# Replacements in an antibody Fv modelled against a FeoA family protein

The target was a FeoA family protein from Methanobrevibacter: MKRTLTDAKPGETVKLVKFHDTGNVDLRRHLLGMGFVKGAEITIKKVATLGDPIEMSIKGYDVCLRKEEAENIEIK

The starting Fv, with heavy (HC) and light (LC) chains each numbered sequentially: VH: QVQLVESGGGVVKPGGSLRVSCVVSGFTFSKSIMHWVRQAPGKGLEWVSSIIGNDANINYAESVKGRFTISRDNAKNSLYLQMNSLRAEDTAVYYCARLSMRSIRDTWLDPWGQGTLVTVSS VL: QAVVTQPPSVSGAPGQRVIISCTGSGSYIGPGNYVHWYQQLPGTAPKLLIYGNNKRSSGVPDRFSGSKSGTSASLAITGLQAEDEADYYCQSQEVPLVLVFGGGTKLTVL

The predicted pose of the binder on its target:
Amino acid sequence: MKRTLTDAKPGETVKLVKFHDTGNVDLRRHLLGMGFVKGAEITIKKVATLGDPIEMSIKGYDVCLRKEEAENIEIK
Amino acid sequence: QVQLVESGGGVVKPGGSLRVSCVVSGFTFSKSIMHWVRQAPGKGLEWVSSIIGNDANINYAESVKGRFTISRDNAKNSLYLQMNSLRAEDTAVYYCARLSMRSIRDTWLDPWGQGTLVTVSS
Amino acid sequence: QAVVTQPPSVSGAPGQRVIISCTGSGSYIGPGNYVHWYQQLPGTAPKLLIYGNNKRSSGVPDRFSGSKSGTSASLAITGLQAEDEADYYCQSQEVPLVLVFGGGTKLTVL
């Protein structure tokens, strides 16, 4: 199965492939505006014990995502 | 010891311009998302603007759109708000603040600067 | 239009309990949205009090608590003290990075 951002481990750098369409148009638009675009490099900094939240770096700034925000972002 | 220090407030006539600044220390400014919030005398808090990165995602309150410009200089640890076409209703204490989050849907401001007063008066 | 509403004022005597409400539509206060609270003492900047609906910021006493149910959030203050006299603001967001404050509540300690 394809990897999602929730499968990445701390210290790993991945590339964003696409968003899986779940109907959450507002979340997707704001993630895109924050630099979560196809081909973006995302470095996982920290993942809490239950997989939530996920701290990461994108385009030089730090952001946190919840598991449900990250699980529909396909990576490679 | 995190510090956010605003400056550049003062008295200006209607239609005039003023630039306020916020200098930060004690955290990595370049990796932080920053906001401006204002408070008119005797009134509540009003969100004004936010910026991430150099100018990739900038947001403005409708009341200031087209008149105010947020910007940052990461080398100087400085956040700016350029205010043009000032009106009496822009009279307020202007605060800078850092966005904190547990997720992009769970965000708050911590810490805040102490503010700088802008008075628009004839 | 005010999209998030607070009572303009509340009062209580020392030792009493007060509740400050914060009400909005489901897009601001409903499921999946978080409410935060700030205290602003006279002549000072706002200070974070409660974040994530119900978590106290560092140094905030146990007598401050937050909750959220439906389209309403509440800040409760028990054991009211004179130094609690301040303005209190709730905050949510319209969309990521676009914040919304309630109108503020002046707490008077009698």

All structures and effects on binding came from computational prediction, not measurement.

## HC K31->Y, I33->K, N57->L and M101->Y

HC K31 and N57 had hydrogen-bonded to the target backbone at D62 and G33, respectively. HC I33 grazed target M34, and HC M101 lay against target V63 and C64. The mutant ranked far worse and was dropped. It had no reliable pose, leaving the cause unclear.

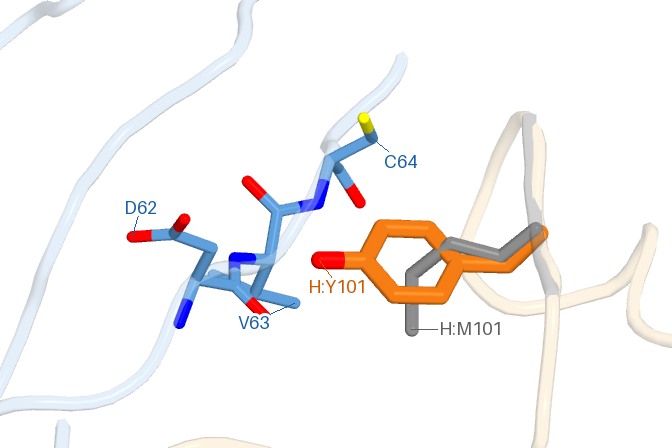
HC M101->Y overlaid on the earlier pose near target D62, V63 and C64, with the old side chain gray, the new orange and the target blue. Only one of the repeated predictions is pictured each time, with dashes for its possible hydrogen bonds; the text goes by what most predictions agree on, which may be fewer bonds.

## HC S30->D, K31->R, I52->E and I104->F

HC S30 and K31 had met target G60 and D62. HC I52 covered target M34 and Y61, and HC I104 target L31, M34 and L65. Predicted binding was much weaker, with no dependable pose. Charge or bulk at hydrophobic contacts may have contributed.

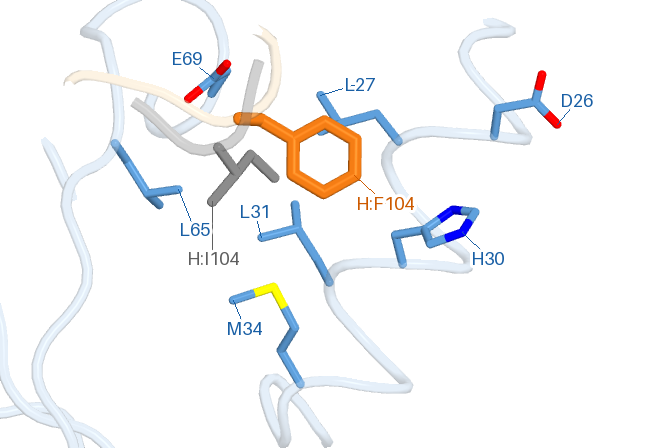
HC I104->F overlaid on the earlier pose near target L31, M34 and L65.

## HC S103->M and LC P96->L

HC S103 had rested against target R66, and LC P96 against target H30. This pair ranked far worse than the start and could not be placed confidently. One or both sites perhaps lacked room for a larger residue.

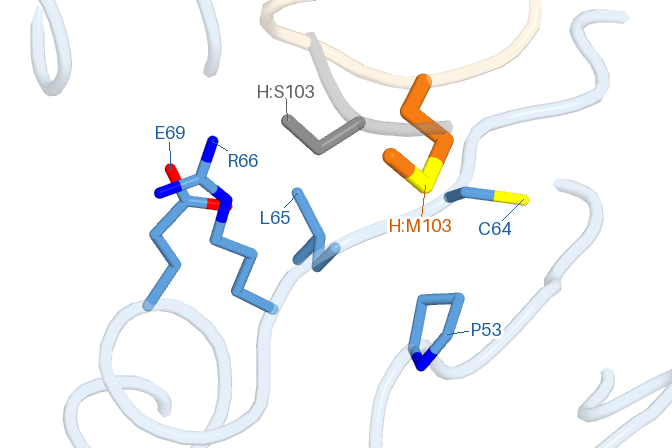
HC S103->M beside target C64, R66 and E69.

## LC V95->G

The valine had leaned on target H30. With glycine, predicted binding was stronger, and this mutant became the working design. LC G95 only brushed target R29 and H30, so the benefit plausibly came from reduced crowding or a freer backbone.

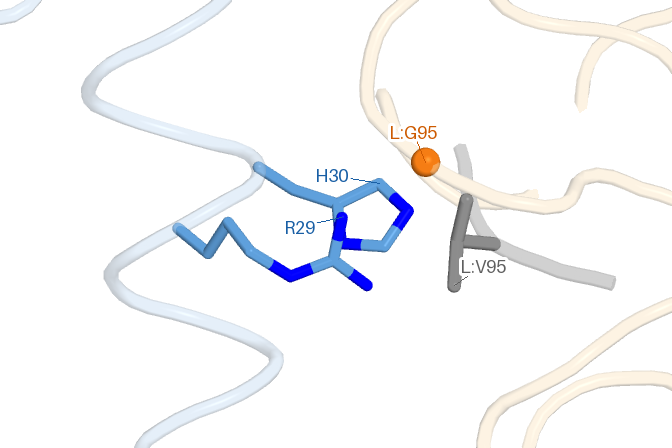
LC V95->G beside target R29 and H30.

## HC S30->A and I104->V; LC Y34->F and P96->R

HC S30 had skimmed target G60, and HC I104 sat among target H30, L31, M34 and L65. LC Y34 grazed target R66, while LC P96 covered target H30 and G33. The mutant was expected to be a much weaker binder. Valine preserved the isoleucine's contacts, whereas arginine lost target H30 and phenylalanine made no lasting contact, casting suspicion on the LC replacements.

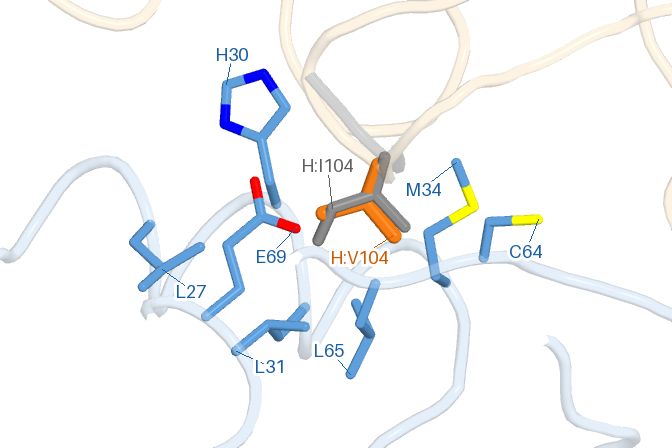
HC I104->V among target H30, L31, M34 and L65.

## HC G53->W and R102->W

HC G53 had lightly touched target Y61, and HC R102 target P53 and C64. The double replacement ranked worse. Yet HC W53 lay against target G60 and Y61, HC W102 met target P53 and R66, and LC Y34 gained a hydrogen bond to target R66. These added contacts did not explain the decline.

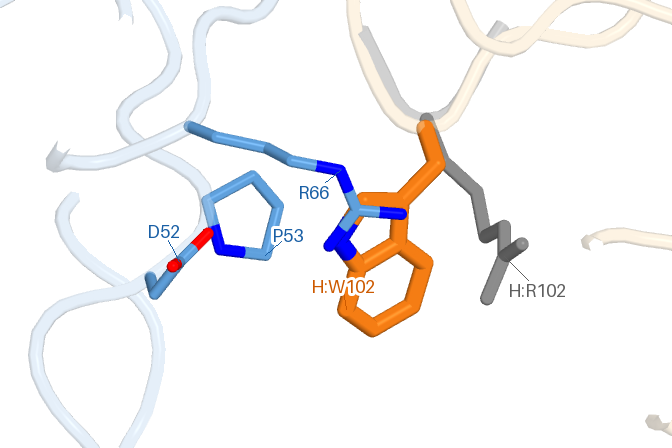
HC R102->W near target D52, P53 and R66.

## HC R105->F

The arginine had formed a salt bridge with target D26 and rested on H30. Predicted binding was essentially unchanged, so the working design stayed. Phenylalanine lay across target D26, L27 and H30, apparently trading the salt bridge for packing of similar value.

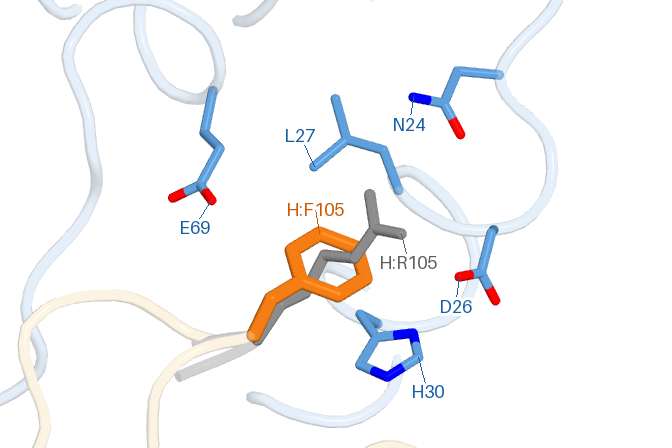
HC R105->F beside target D26, L27 and H30.

## HC K31->Q, G53->L and R105->Q; LC P96->T

HC K31, G53 and R105 had contacted target D62, Y61 and D26, respectively, and LC P96 target H30 and G33. The mutant ranked far worse. Without a trustworthy pose, no single replacement could be blamed.

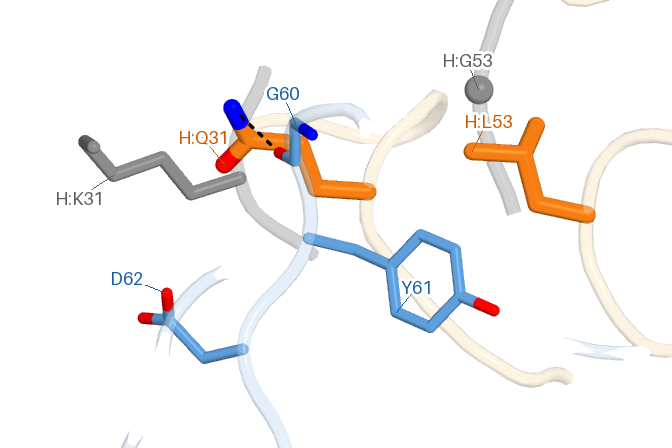
HC K31->Q and G53->L near target G60, Y61 and D62.

## LC Y34->T and G95->V

LC Y34 had just reached target R66, and LC G95 target R29 and H30. This mutant was predicted to bind more weakly. Threonine found no stable partner, and the restored valine added no contact. This fitted the earlier preference for glycine, although losing tyrosine may also have mattered.

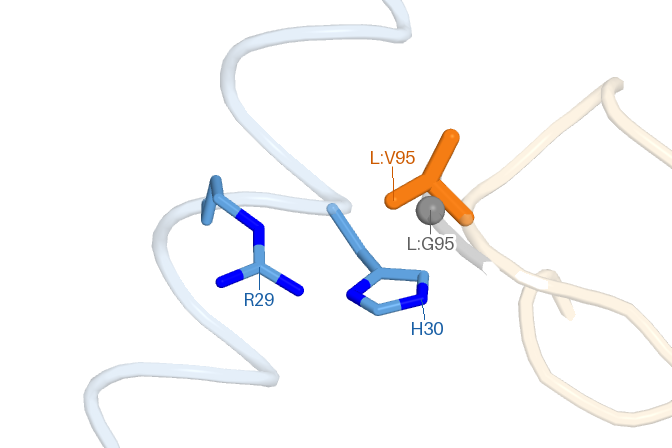
LC G95->V beside target R29 and H30.

## HC S103->G and R105->F

HC S103 had touched target R66 and hydrogen-bonded to E69, while HC R105 paired with target D26. The mutant ranked better, and both replacements entered the working design. Phenylalanine rested on target H30, and HC I104 gained packing against target L27 and a backbone hydrogen bond to E69. Since HC R105->F alone had been neutral, glycine probably made the difference, perhaps by letting the loop resettle with the phenylalanine.

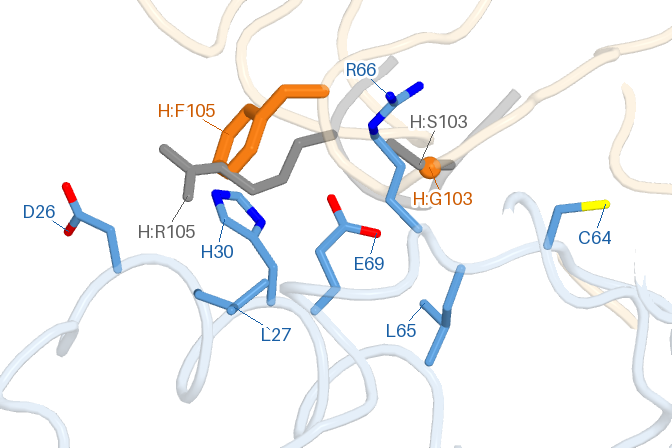
HC S103->G and R105->F near target D26, H30, R66 and E69.

## HC I33->L, G53->T and D106->H; LC G95->Y

HC D106 had formed a salt bridge with target R66. HC I33 brushed target M34 and V63, HC G53 target Y61, and LC G95 target H30. Predicted binding became far weaker. Leucine reached target Y61, but threonine and histidine lacked steady partners, and tyrosine made only glancing contact. Losing the salt bridge or either glycine could have been costly.

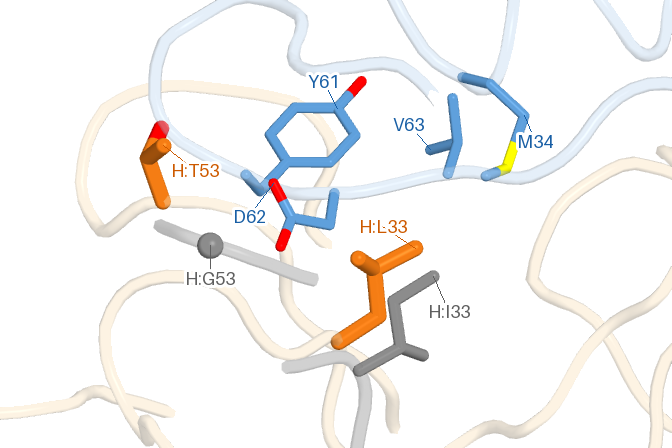
HC I33->L and G53->T near target M34, Y61 and V63.

## HC N57->I, I104->V, D106->E and T107->K

HC N57 had grazed target G33 and Y61, and HC I104 lay among target L27, H30, L31, L65 and E69. HC D106 paired with target R66, while HC T107 had no regular partner. Expected to be a stronger binder, this mutant became the working design.

HC I57 and K107 both packed against target M34, and HC G103 gained a backbone hydrogen bond with target C64. HC V104 retained target H30, L31 and the bond to E69. Surrounding the methionine with aliphatic carbons, including lysine's long stem, may have outweighed the lost salt bridge, though no replacement was tested alone.

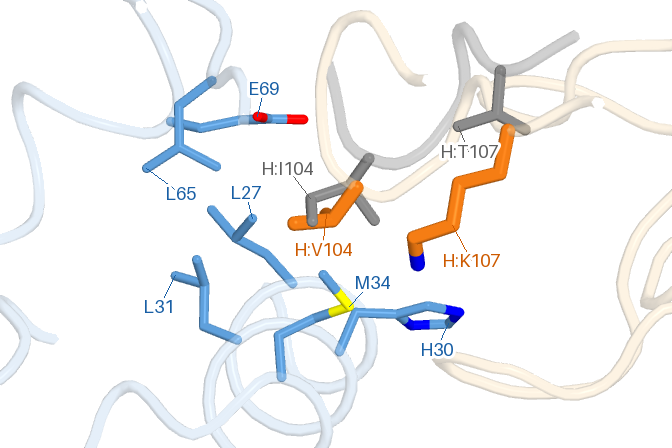
HC I104->V and T107->K near target H30, L31 and M34.

## HC E106->Y and LC P96->G

HC E106 had skimmed target R66, and LC P96 sat on target H30 and G33. The pair ranked far worse. Tyrosine held no contact, glycine touched the helix only faintly, and HC K107 left target M34. Proline's rigid ring may have been needed, or an acidic residue near target R66.

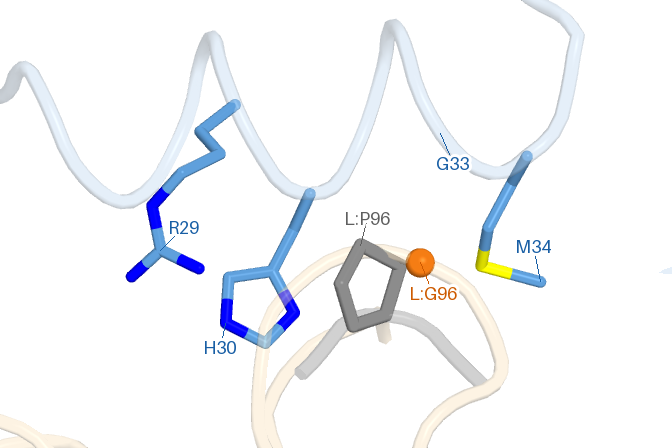
LC P96->G beside target H30, G33 and M34.

## HC G103->N and LC G95->N

HC G103 had bonded backbone to backbone with target C64, while LC G95 grazed target R29 and H30. Much weaker binding was predicted. That bond disappeared, as did the one between HC K31 and target D62, suggesting that an added side chain had displaced the loops.

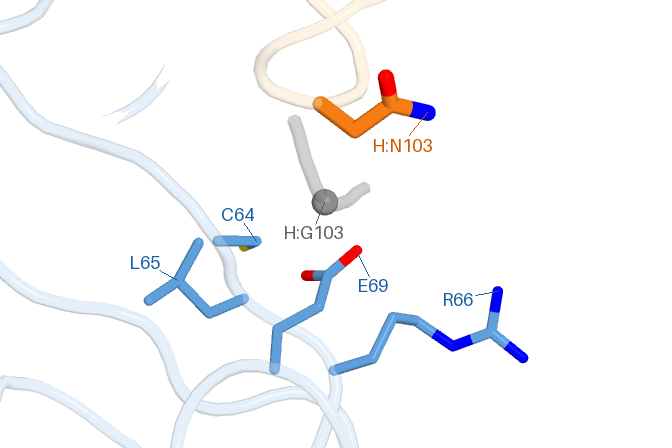
HC G103->N near target C64, L65, R66 and E69.

## HC F105->L; LC Q93->E, G95->S and L97->T

HC F105 had covered target D26, L27 and H30. LC Q93 hydrogen-bonded to target H30, LC G95 brushed target R29 and H30, and LC L97 met target M34. The mutant ranked worse. Threonine kept target M34, but leucine lost D26 and glutamate lost the hydrogen bond, possibly loosening the hold on the helix.

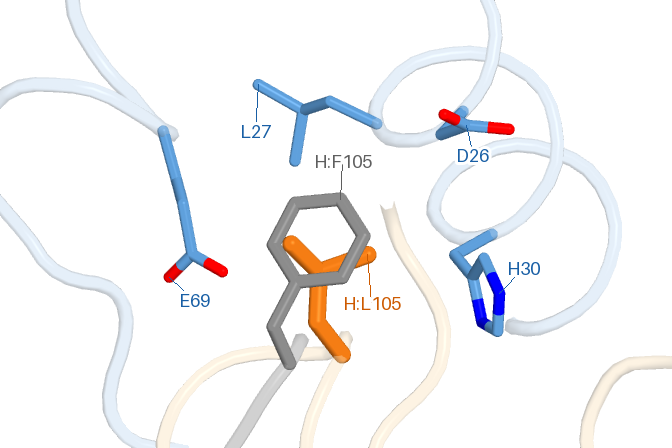
HC F105->L beside target D26, L27 and H30.

## HC D55->S and M101->Y

HC D55 had made no persistent contact, whereas HC M101 spanned target M34, V63 and C64. The mutant was predicted to bind far more weakly. Serine stayed unengaged. Tyrosine kept target V63 and hydrogen-bonded to the backbone of D62, but HC K31 lost its own bond there. Flexible methionine probably fitted better than a rigid ring.

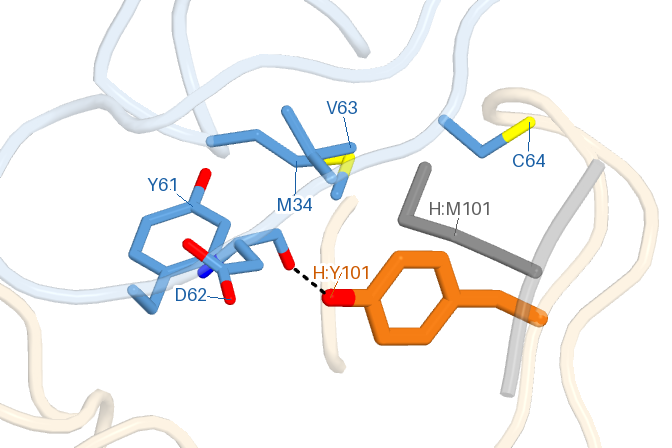
HC M101->Y near target M34, D62, V63 and C64.

## The resulting design

The best design combined LC V95->G with HC N57->I, S103->G, I104->V, R105->F, D106->E and T107->K. It ranked far better than the start and had a confidently predicted interface.

Its sequence was: VH: QVQLVESGGGVVKPGGSLRVSCVVSGFTFSKSIMHWVRQAPGKGLEWVSSIIGNDAIINYAESVKGRFTISRDNAKNSLYLQMNSLRAEDTAVYYCARLSMRGVFEKWLDPWGQGTLVTVSS VL: QAVVTQPPSVSGAPGQRVIISCTGSGSYIGPGNYVHWYQQLPGTAPKLLIYGNNKRSSGVPDRFSGSKSGTSASLAITGLQAEDEADYYCQSQEGPLVLVFGGGTKLTVL

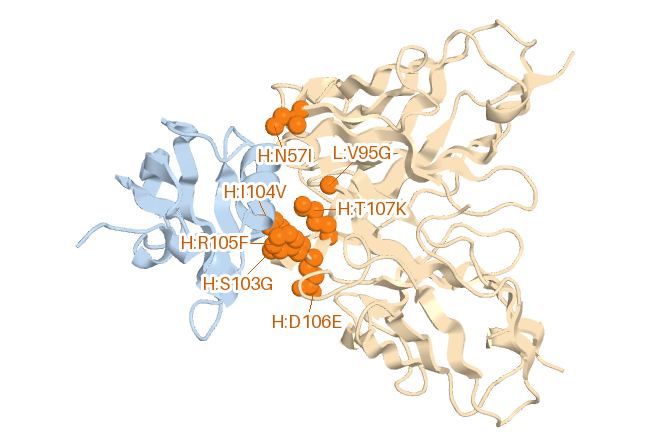
The final complex, with the target pale blue, the binder pale orange and side chains differing from the start as orange spheres.

## What the predictions favored

The predictions favored aliphatic packing around target M34, supplied by HC I52, I57, M101 and K107 and LC L97. Target H30 was enclosed by compact HC V104, aromatic HC F105 and the ring of LC P96, with a hydrogen bond from LC Q93. Along the target's strand, the backbones of HC K31 and G103 bonded to target D62 and C64.

Glycine was preferred at HC 103 and LC 95. Replacements to avoid, judged mostly from combined mutants, included larger residues at those two sites, loss of LC P96, tyrosine at HC 101 and aromatic residues in place of the acid at HC 106. Extra contacts from bulky side chains did not by themselves make predicted binding stronger.